# Mutating a minibinder against a protein-tyrosine-phosphatase

The target is a protein-tyrosine-phosphatase from Pseudomonadota.

Target sequence: MVTPGDSVQTRILLVCMGNICRSPMAHGMVRHRLRELRWQERVAVDSAGTHGYHAGSAPDERAQAATARRGIDISDLRARAVAAEDFTRFDLILAMDEDNLASLREAAAVEYRQKIHLFMEYAAGDAGRSVPDPYYGGPIGFERVLDMVEEATEGLLQRLQAGFDER

Starting binder sequence: NRELRLLIRYFARNFKKARRELRREIRDPRSSREDVQDALDRYRMVQEDFAKFLQEYRRRVPREDIEEGLREFRRLLRRR

Modelled complex:
Amino acid sequence: MVTPGDSVQTRILLVCMGNICRSPMAHGMVRHRLRELRWQERVAVDSAGTHGYHAGSAPDERAQAATARRGIDISDLRARAVAAEDFTRFDLILAMDEDNLASLREAAAVEYRQKIHLFMEYAAGDAGRSVPDPYYGGPIGFERVLDMVEEATEGLLQRLQAGFDER
Amino acid sequence: NRELRLLIRYFARNFKKARRELRREIRDPRSSREDVQDALDRYRMVQEDFAKFLQEYRRRVPREDIEEGLREFRRLLRRR
């Protein structure tokens, strides 16, 4: 019987600009998949924004509707800005786009930059793609974001599984 | 103010994108009335959100920072 309090092995932070559309959708997708795999005690996931303009807000209603259509509830998430302690606390910090990536690398001390990557680097397709900001697009934009998020999530989980198998 | 500057650039980028999309739909004889209206709605949404942003930030930052931000915004809109 495993003793209570086994520590989280990997901590992942998902980052977009406002933390109300892209990163909450990614957060919800990863969280959902971790629960399905029963990995939620081994992998922690959180999300944040490169600015705090929306701090305290729930995700955009369109993002909530899109994730809900896939059986994923993100209504509990609240926007926050990236904090200085995030760079030490998280093992992987995954930016939704190039602007987010640049902002994170500028904010991070040099020794933490190695943990900061584009989320889509985990997708099977064209590595280095950015997840587009759906805020000023039509409703198809939110579904497109979720398709990209799902692809990157599956690649991330495969990478995490490989790491578990090697231990 | 770094956050103000980032948001100004964000709004300028989206304003230019929405403007280009609206112009494209208006010019294309194959665009439906709905296509043109959707592009116009997105363009107006950016305008409205920018106005709200400025109104909110006037309470939070010095007047000089707002004025500098608006100069930067106008400069970015003139660029290609």

All structures and outcomes here are computed predictions, with no experimental check.

Trial 1. The Asp49→Glu, Phe53→Tyr variant is predicted to bind far more weakly than the starting design, our reference. In the binder's second helix, Asp49 hydrogen-bonds to target Tyr136, while Phe53 lies against target Tyr53. The variant cannot be placed reliably on the target. An extra methylene or hydroxyl may disturb these fits, but either mutation could be responsible.

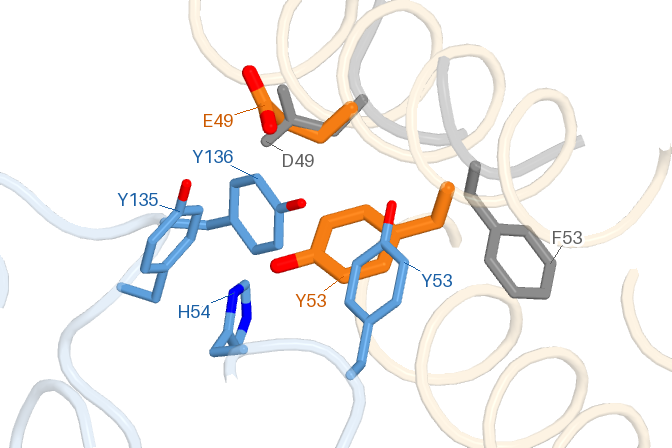
Asp49→Glu and Phe53→Tyr overlaid on the earlier pose near target Tyr53, His54, Tyr135 and Tyr136, with old side chains gray, new ones orange and target residues blue. Each close-up shows one of several predicted models, with close polar atoms joined by dashes; some don't hold up in repeat predictions, and the text doesn't count them.

Trial 2. The predicted consequence of Leu6→Met with Glu56→Asp is stronger binding. Leu6, in the first helix, only grazes target Met17 and Ser103, whereas the flexible methionine settles against target Met17, Thr50 and His51. Asp56, in the second helix, keeps glutamate's contact with target Tyr53 and adds a hydrogen bond to it. These gains apparently outweigh two lost contacts, binder Leu7 with target Met17 and binder Arg42 with target Tyr136. This variant becomes the reference.

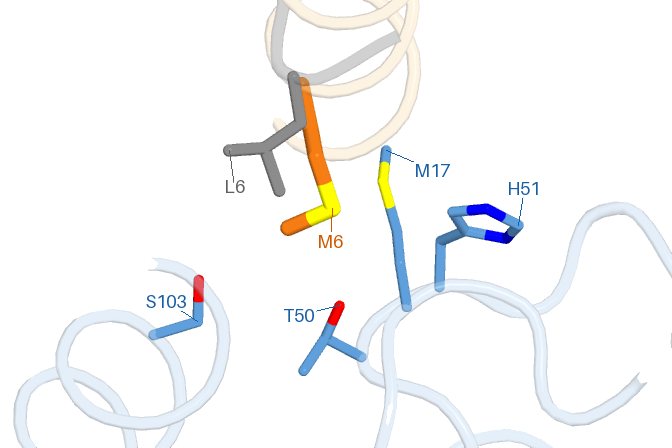
Leu6→Met beside target Met17, Thr50, His51 and Ser103.

Trial 3. Compared with the reference, the Met6→Thr, Tyr10→Thr variant is judged far worse in modelled binding. Binder Tyr10, one turn from Met6, touches target Met17 and Tyr136 and hydrogen-bonds to Asp133. No dependable pose emerges for the variant. Threonine is probably too short to replace these side chains, and its branching also suits a helix less well.

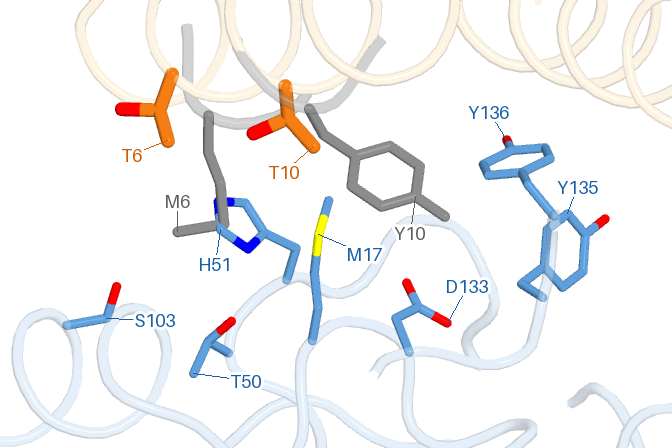
Met6→Thr and Tyr10→Thr among target Met17, Thr50, His51, Ser103, Asp133, Tyr135 and Tyr136.

Trial 4. Leu7→Ile with Arg42→Lys is expected to leave affinity about the same. In the first helix, isoleucine preserves leucine's contacts with target His51 and Tyr53. In the second, Arg42 rests on target Gly137, while lysine only brushes Tyr136. Both mutations conserve side-chain character, which may explain the tolerance. Neither is carried forward.

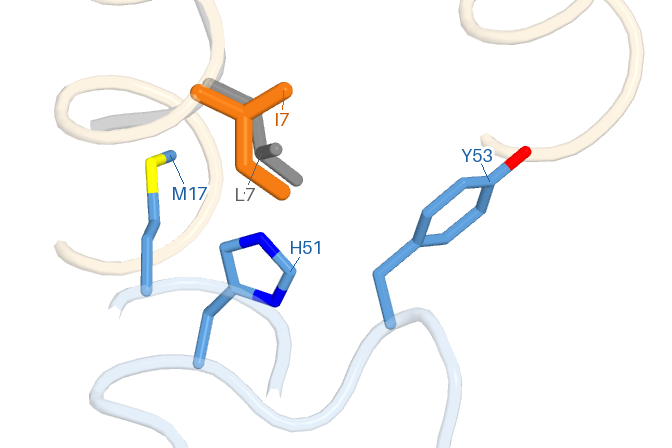
Leu7→Ile beside target Met17, His51 and Tyr53.

Trial 5. The Tyr10→Asn, Asp49→Tyr variant is predicted to be a much weaker binder than the reference. Both original residues touch target Tyr136, and each makes a hydrogen bond to the target. With the variant's position uncertain, we can only infer that asparagine lacks the reach of Tyr10, or that a ring crowds the space Asp49 occupies.

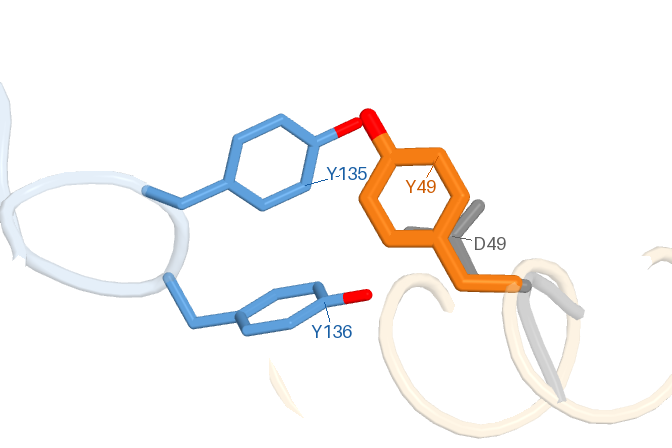
Asp49→Tyr overlaid on the earlier pose near target Tyr135 and Tyr136.

Trial 6. The computed effect of Met6→Leu with Asp56→Arg is weakened binding. The restored leucine merely skims target Met17, Thr50 and Ser103, giving up methionine's closer fit. Arg56 still lies against target Tyr53, but its hydrogen bond goes to that residue's backbone. The result is consistent with methionine helping in trial 2, although position 56 changes in both trials.

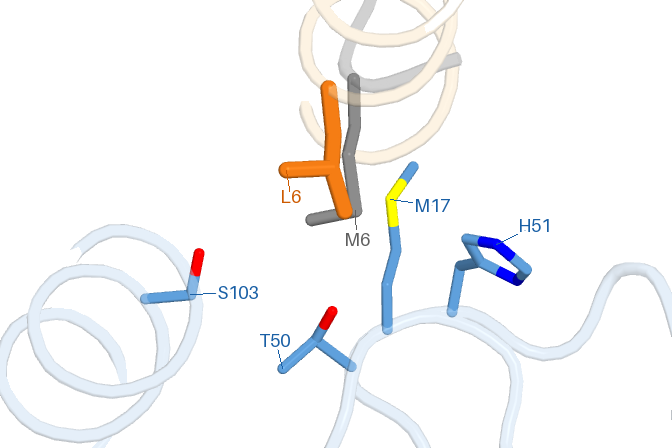
Met6→Leu beside target Met17, Thr50, His51 and Ser103.

Trial 7. Set against the reference, the Glu3→Leu, Asn14→Tyr variant has far poorer predicted binding. In the first helix, Glu3 contacts target His51 and hydrogen-bonds to the backbone of Gly52, while Asn14 touches target Tyr136. The variant has no trustworthy pose. Leucine's side chain cannot form that hydrogen bond, and tyrosine may be too bulky at position 14.

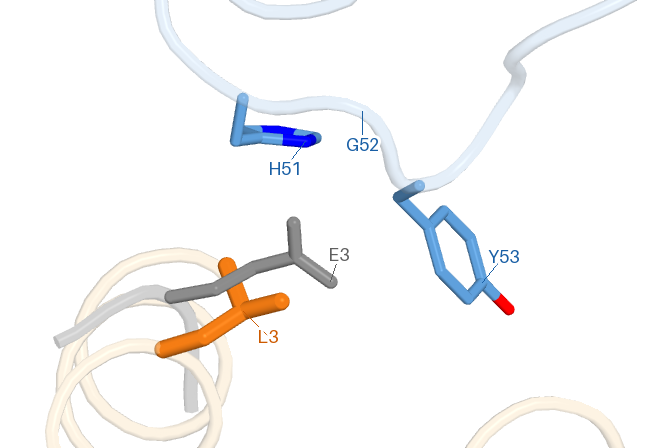
Glu3→Leu beside target His51, Gly52 and Tyr53.

Trial 8. Phe11→Tyr with Ser32→Thr is expected to raise affinity. Phe11, in the first helix, makes only glancing contact with target Tyr136, and tyrosine adds an equally light touch on target Tyr53. Position 32 lies in a binder loop and has no lasting target contact with either residue. The contacts do not explain the gain. Both mutations enter the reference.

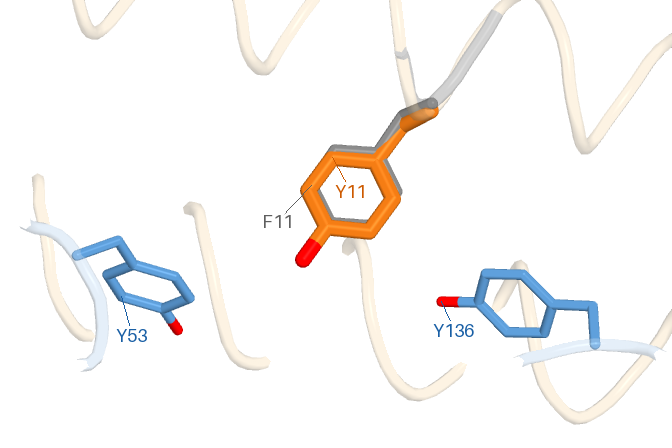
Phe11→Tyr with target Tyr53 and Tyr136.

Trial 9. The Tyr10→Phe, Arg13→Gln variant is modelled as a far weaker binder than the reference. Phenylalanine keeps the ring but lacks the hydroxyl for bonding to target Asp133. Neutral glutamine cannot reproduce the salt bridge from Arg13, in the first helix, to target Asp99. No reliable pose is found, suggesting that at least one of these polar links matters greatly.

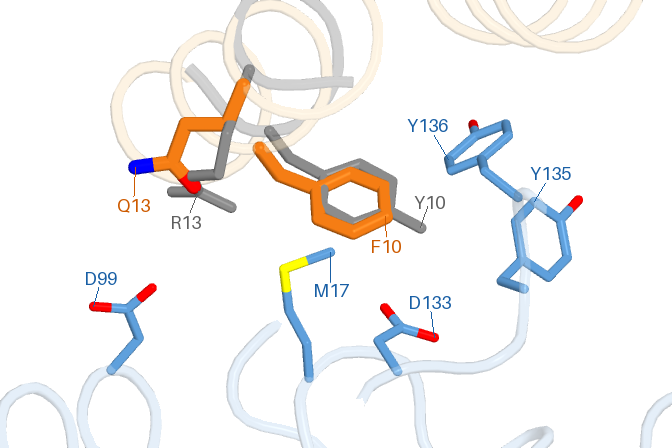
Tyr10→Phe and Arg13→Gln among target Met17, Asp99, Asp133, Tyr135 and Tyr136.

Trial 10. The predicted consequence of Met6→Asn with Phe53→Asp is sharply weakened binding. In the reference, Met6 fits against target Met17, Thr50 and His51, and Phe53 against target Tyr53. The variant's placement is unresolved. Short polar side chains probably cover these surfaces poorly, and burying them carries a cost in lost hydration.

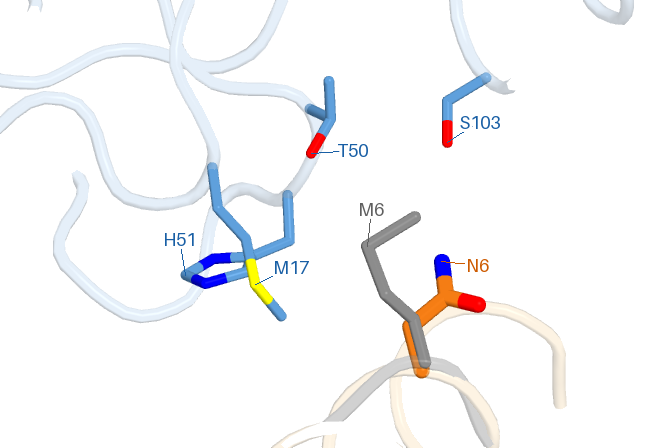
Met6→Asn overlaid on the earlier pose near target Met17, Thr50, His51 and Ser103.

Trial 11. The Lys52→Met, Asp56→Gly variant is judged much worse than the reference in computed binding. Lys52, in the second helix, only brushes target Tyr53, whereas Asp56 both rests against it and hydrogen-bonds to it. The variant yields no credible pose. Glycine removes that side chain and may loosen the helix, making it the likelier cause, though methionine is not ruled out.

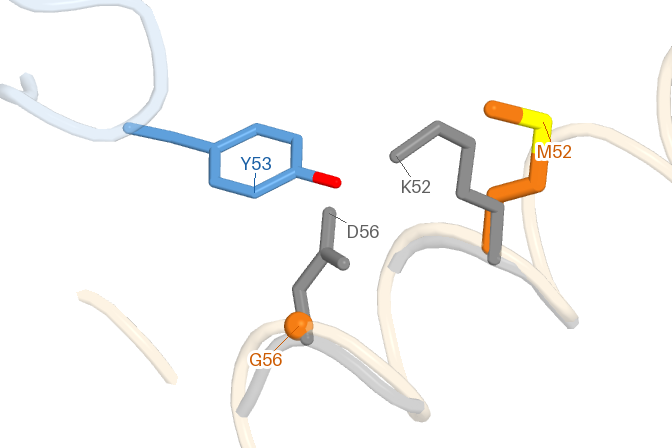
Lys52→Met and Asp56→Gly overlaid on the earlier pose near target Tyr53.

Trial 12. Ala18→Leu with Arg19→Ala is expected to increase affinity. Neither original residue, both in the first helix, makes a persistent target contact. Leucine reaches target Tyr136, adding nonpolar surface against a residue the binder already surrounds, while Ala19 stays out of contact. The leucine is the plausible source of the gain, but it is not tested alone. This variant becomes the reference.

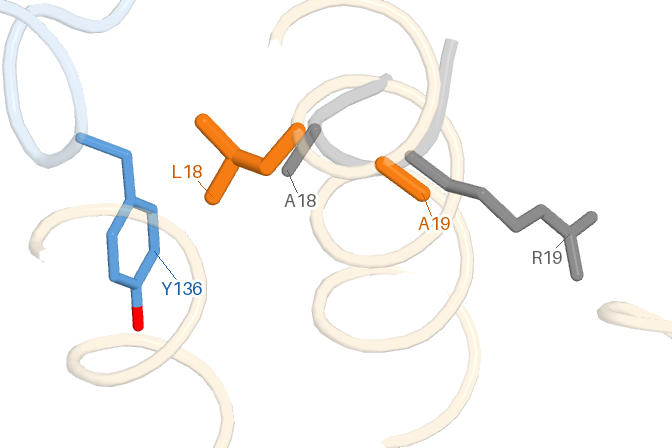
Ala18→Leu and Arg19→Ala with target Tyr136.

Trial 13. The Glu3→Asn, Asp56→Ala variant is predicted to bind much more weakly than the reference. The shorter Asn3 loses glutamate's hydrogen bond to the backbone of target Gly52 and only grazes Thr50 and His51. Ala56 has no hydrogen bond to target Tyr53 and scarcely reaches it, and binder Phe53 loses its packing there too. The hold on this target loop appears to loosen from both helices.

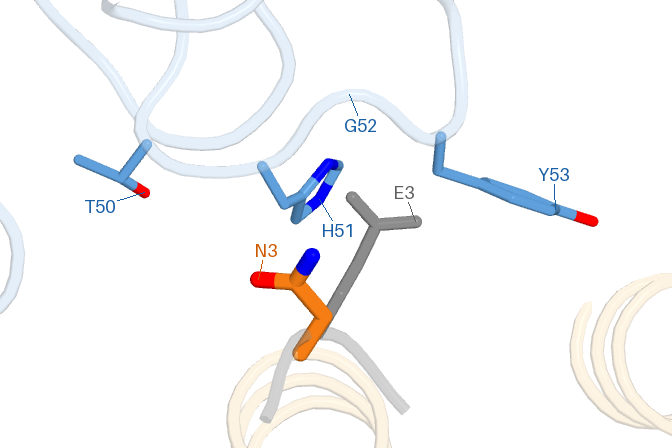
Glu3→Asn beside target Thr50, His51, Gly52 and Tyr53.

Trial 14. The modelled result of Asp56→Met with Arg60→Tyr is weaker binding. Methionine keeps contact with target Tyr53 but loses aspartate's hydrogen bond. Further along the second helix, Tyr60 gives up arginine's faint contact with the same residue. Binder Glu3 gains a hydrogen bond to the backbone of target Tyr53, and the backbone of binder Phe53 also bonds to that tyrosine, but these apparently do not compensate.

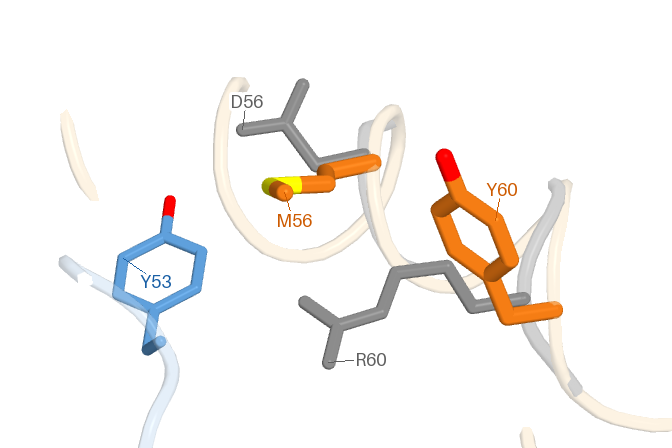
Asp56→Met and Arg60→Tyr with target Tyr53.

Trial 15. Measured against the reference by prediction, the Glu3→Ala, Asp49→Trp variant binds far worse. Alanine removes the side chain that bonds to the backbone of target Gly52, and tryptophan puts a large ring where aspartate bonds to target Tyr136. The variant cannot be positioned with any certainty. Lost hydrogen bonds, crowding or both could account for this.

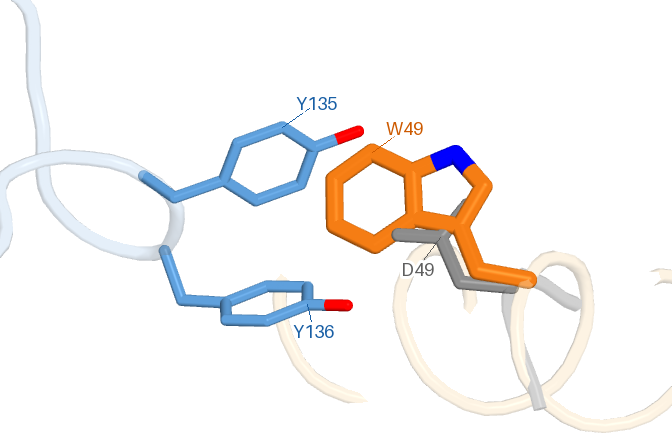
Asp49→Trp overlaid on the earlier pose near target Tyr135 and Tyr136.

The best design is the trial 12 variant, carrying Leu6→Met, Phe11→Tyr, Ala18→Leu, Arg19→Ala, Ser32→Thr and Glu56→Asp. Its predicted binding is far better than the starting design's, and its interface is modelled with confidence.

Final binder sequence: NRELRMLIRYYARNFKKLARELRREIRDPRSTREDVQDALDRYRMVQEDFAKFLQDYRRRVPREDIEEGLREFRRLLRRR

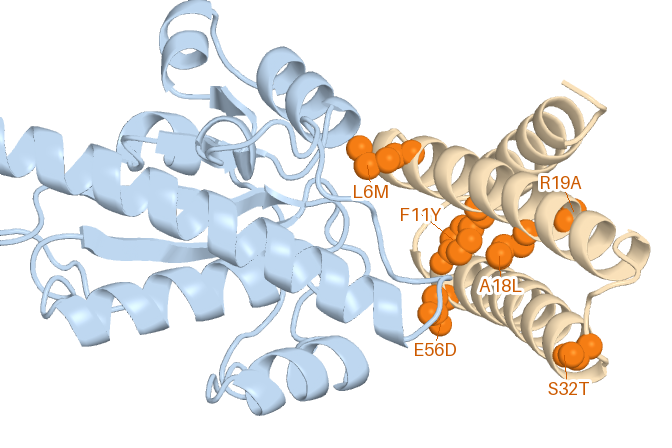
The whole final complex, with the target pale blue, the binder pale orange and side chains that differ from the start as orange spheres.

The predictions favor a binder that packs around two target loop tyrosines and adds well-placed polar links. Target Tyr136 is surrounded by binder Tyr10, Asn14, Leu18, Met45, Val46 and Asp49. Target Tyr53 is held by binder Leu7, Phe53, Asp56 and Tyr57.

For packing, they favor flexible methionine at binder position 6, against target Met17, Thr50 and His51, along with leucine or isoleucine at 7, leucine at 18 and phenylalanine at 53. For polar links, they favor binder Glu3 to the target's Gly52 backbone, Tyr10 to Asp133, Arg13 to Asp99, and short aspartates at 49 and 56 to Tyr136 and Tyr53, respectively.

Because mutations come in pairs, each preference is an inference. The predictions argue against short polar residues at binder positions 6, 10 and 53, anything larger than aspartate at 49, and removing the hydrogen-bonding groups at 3, 10 and 56 or the charge at 13.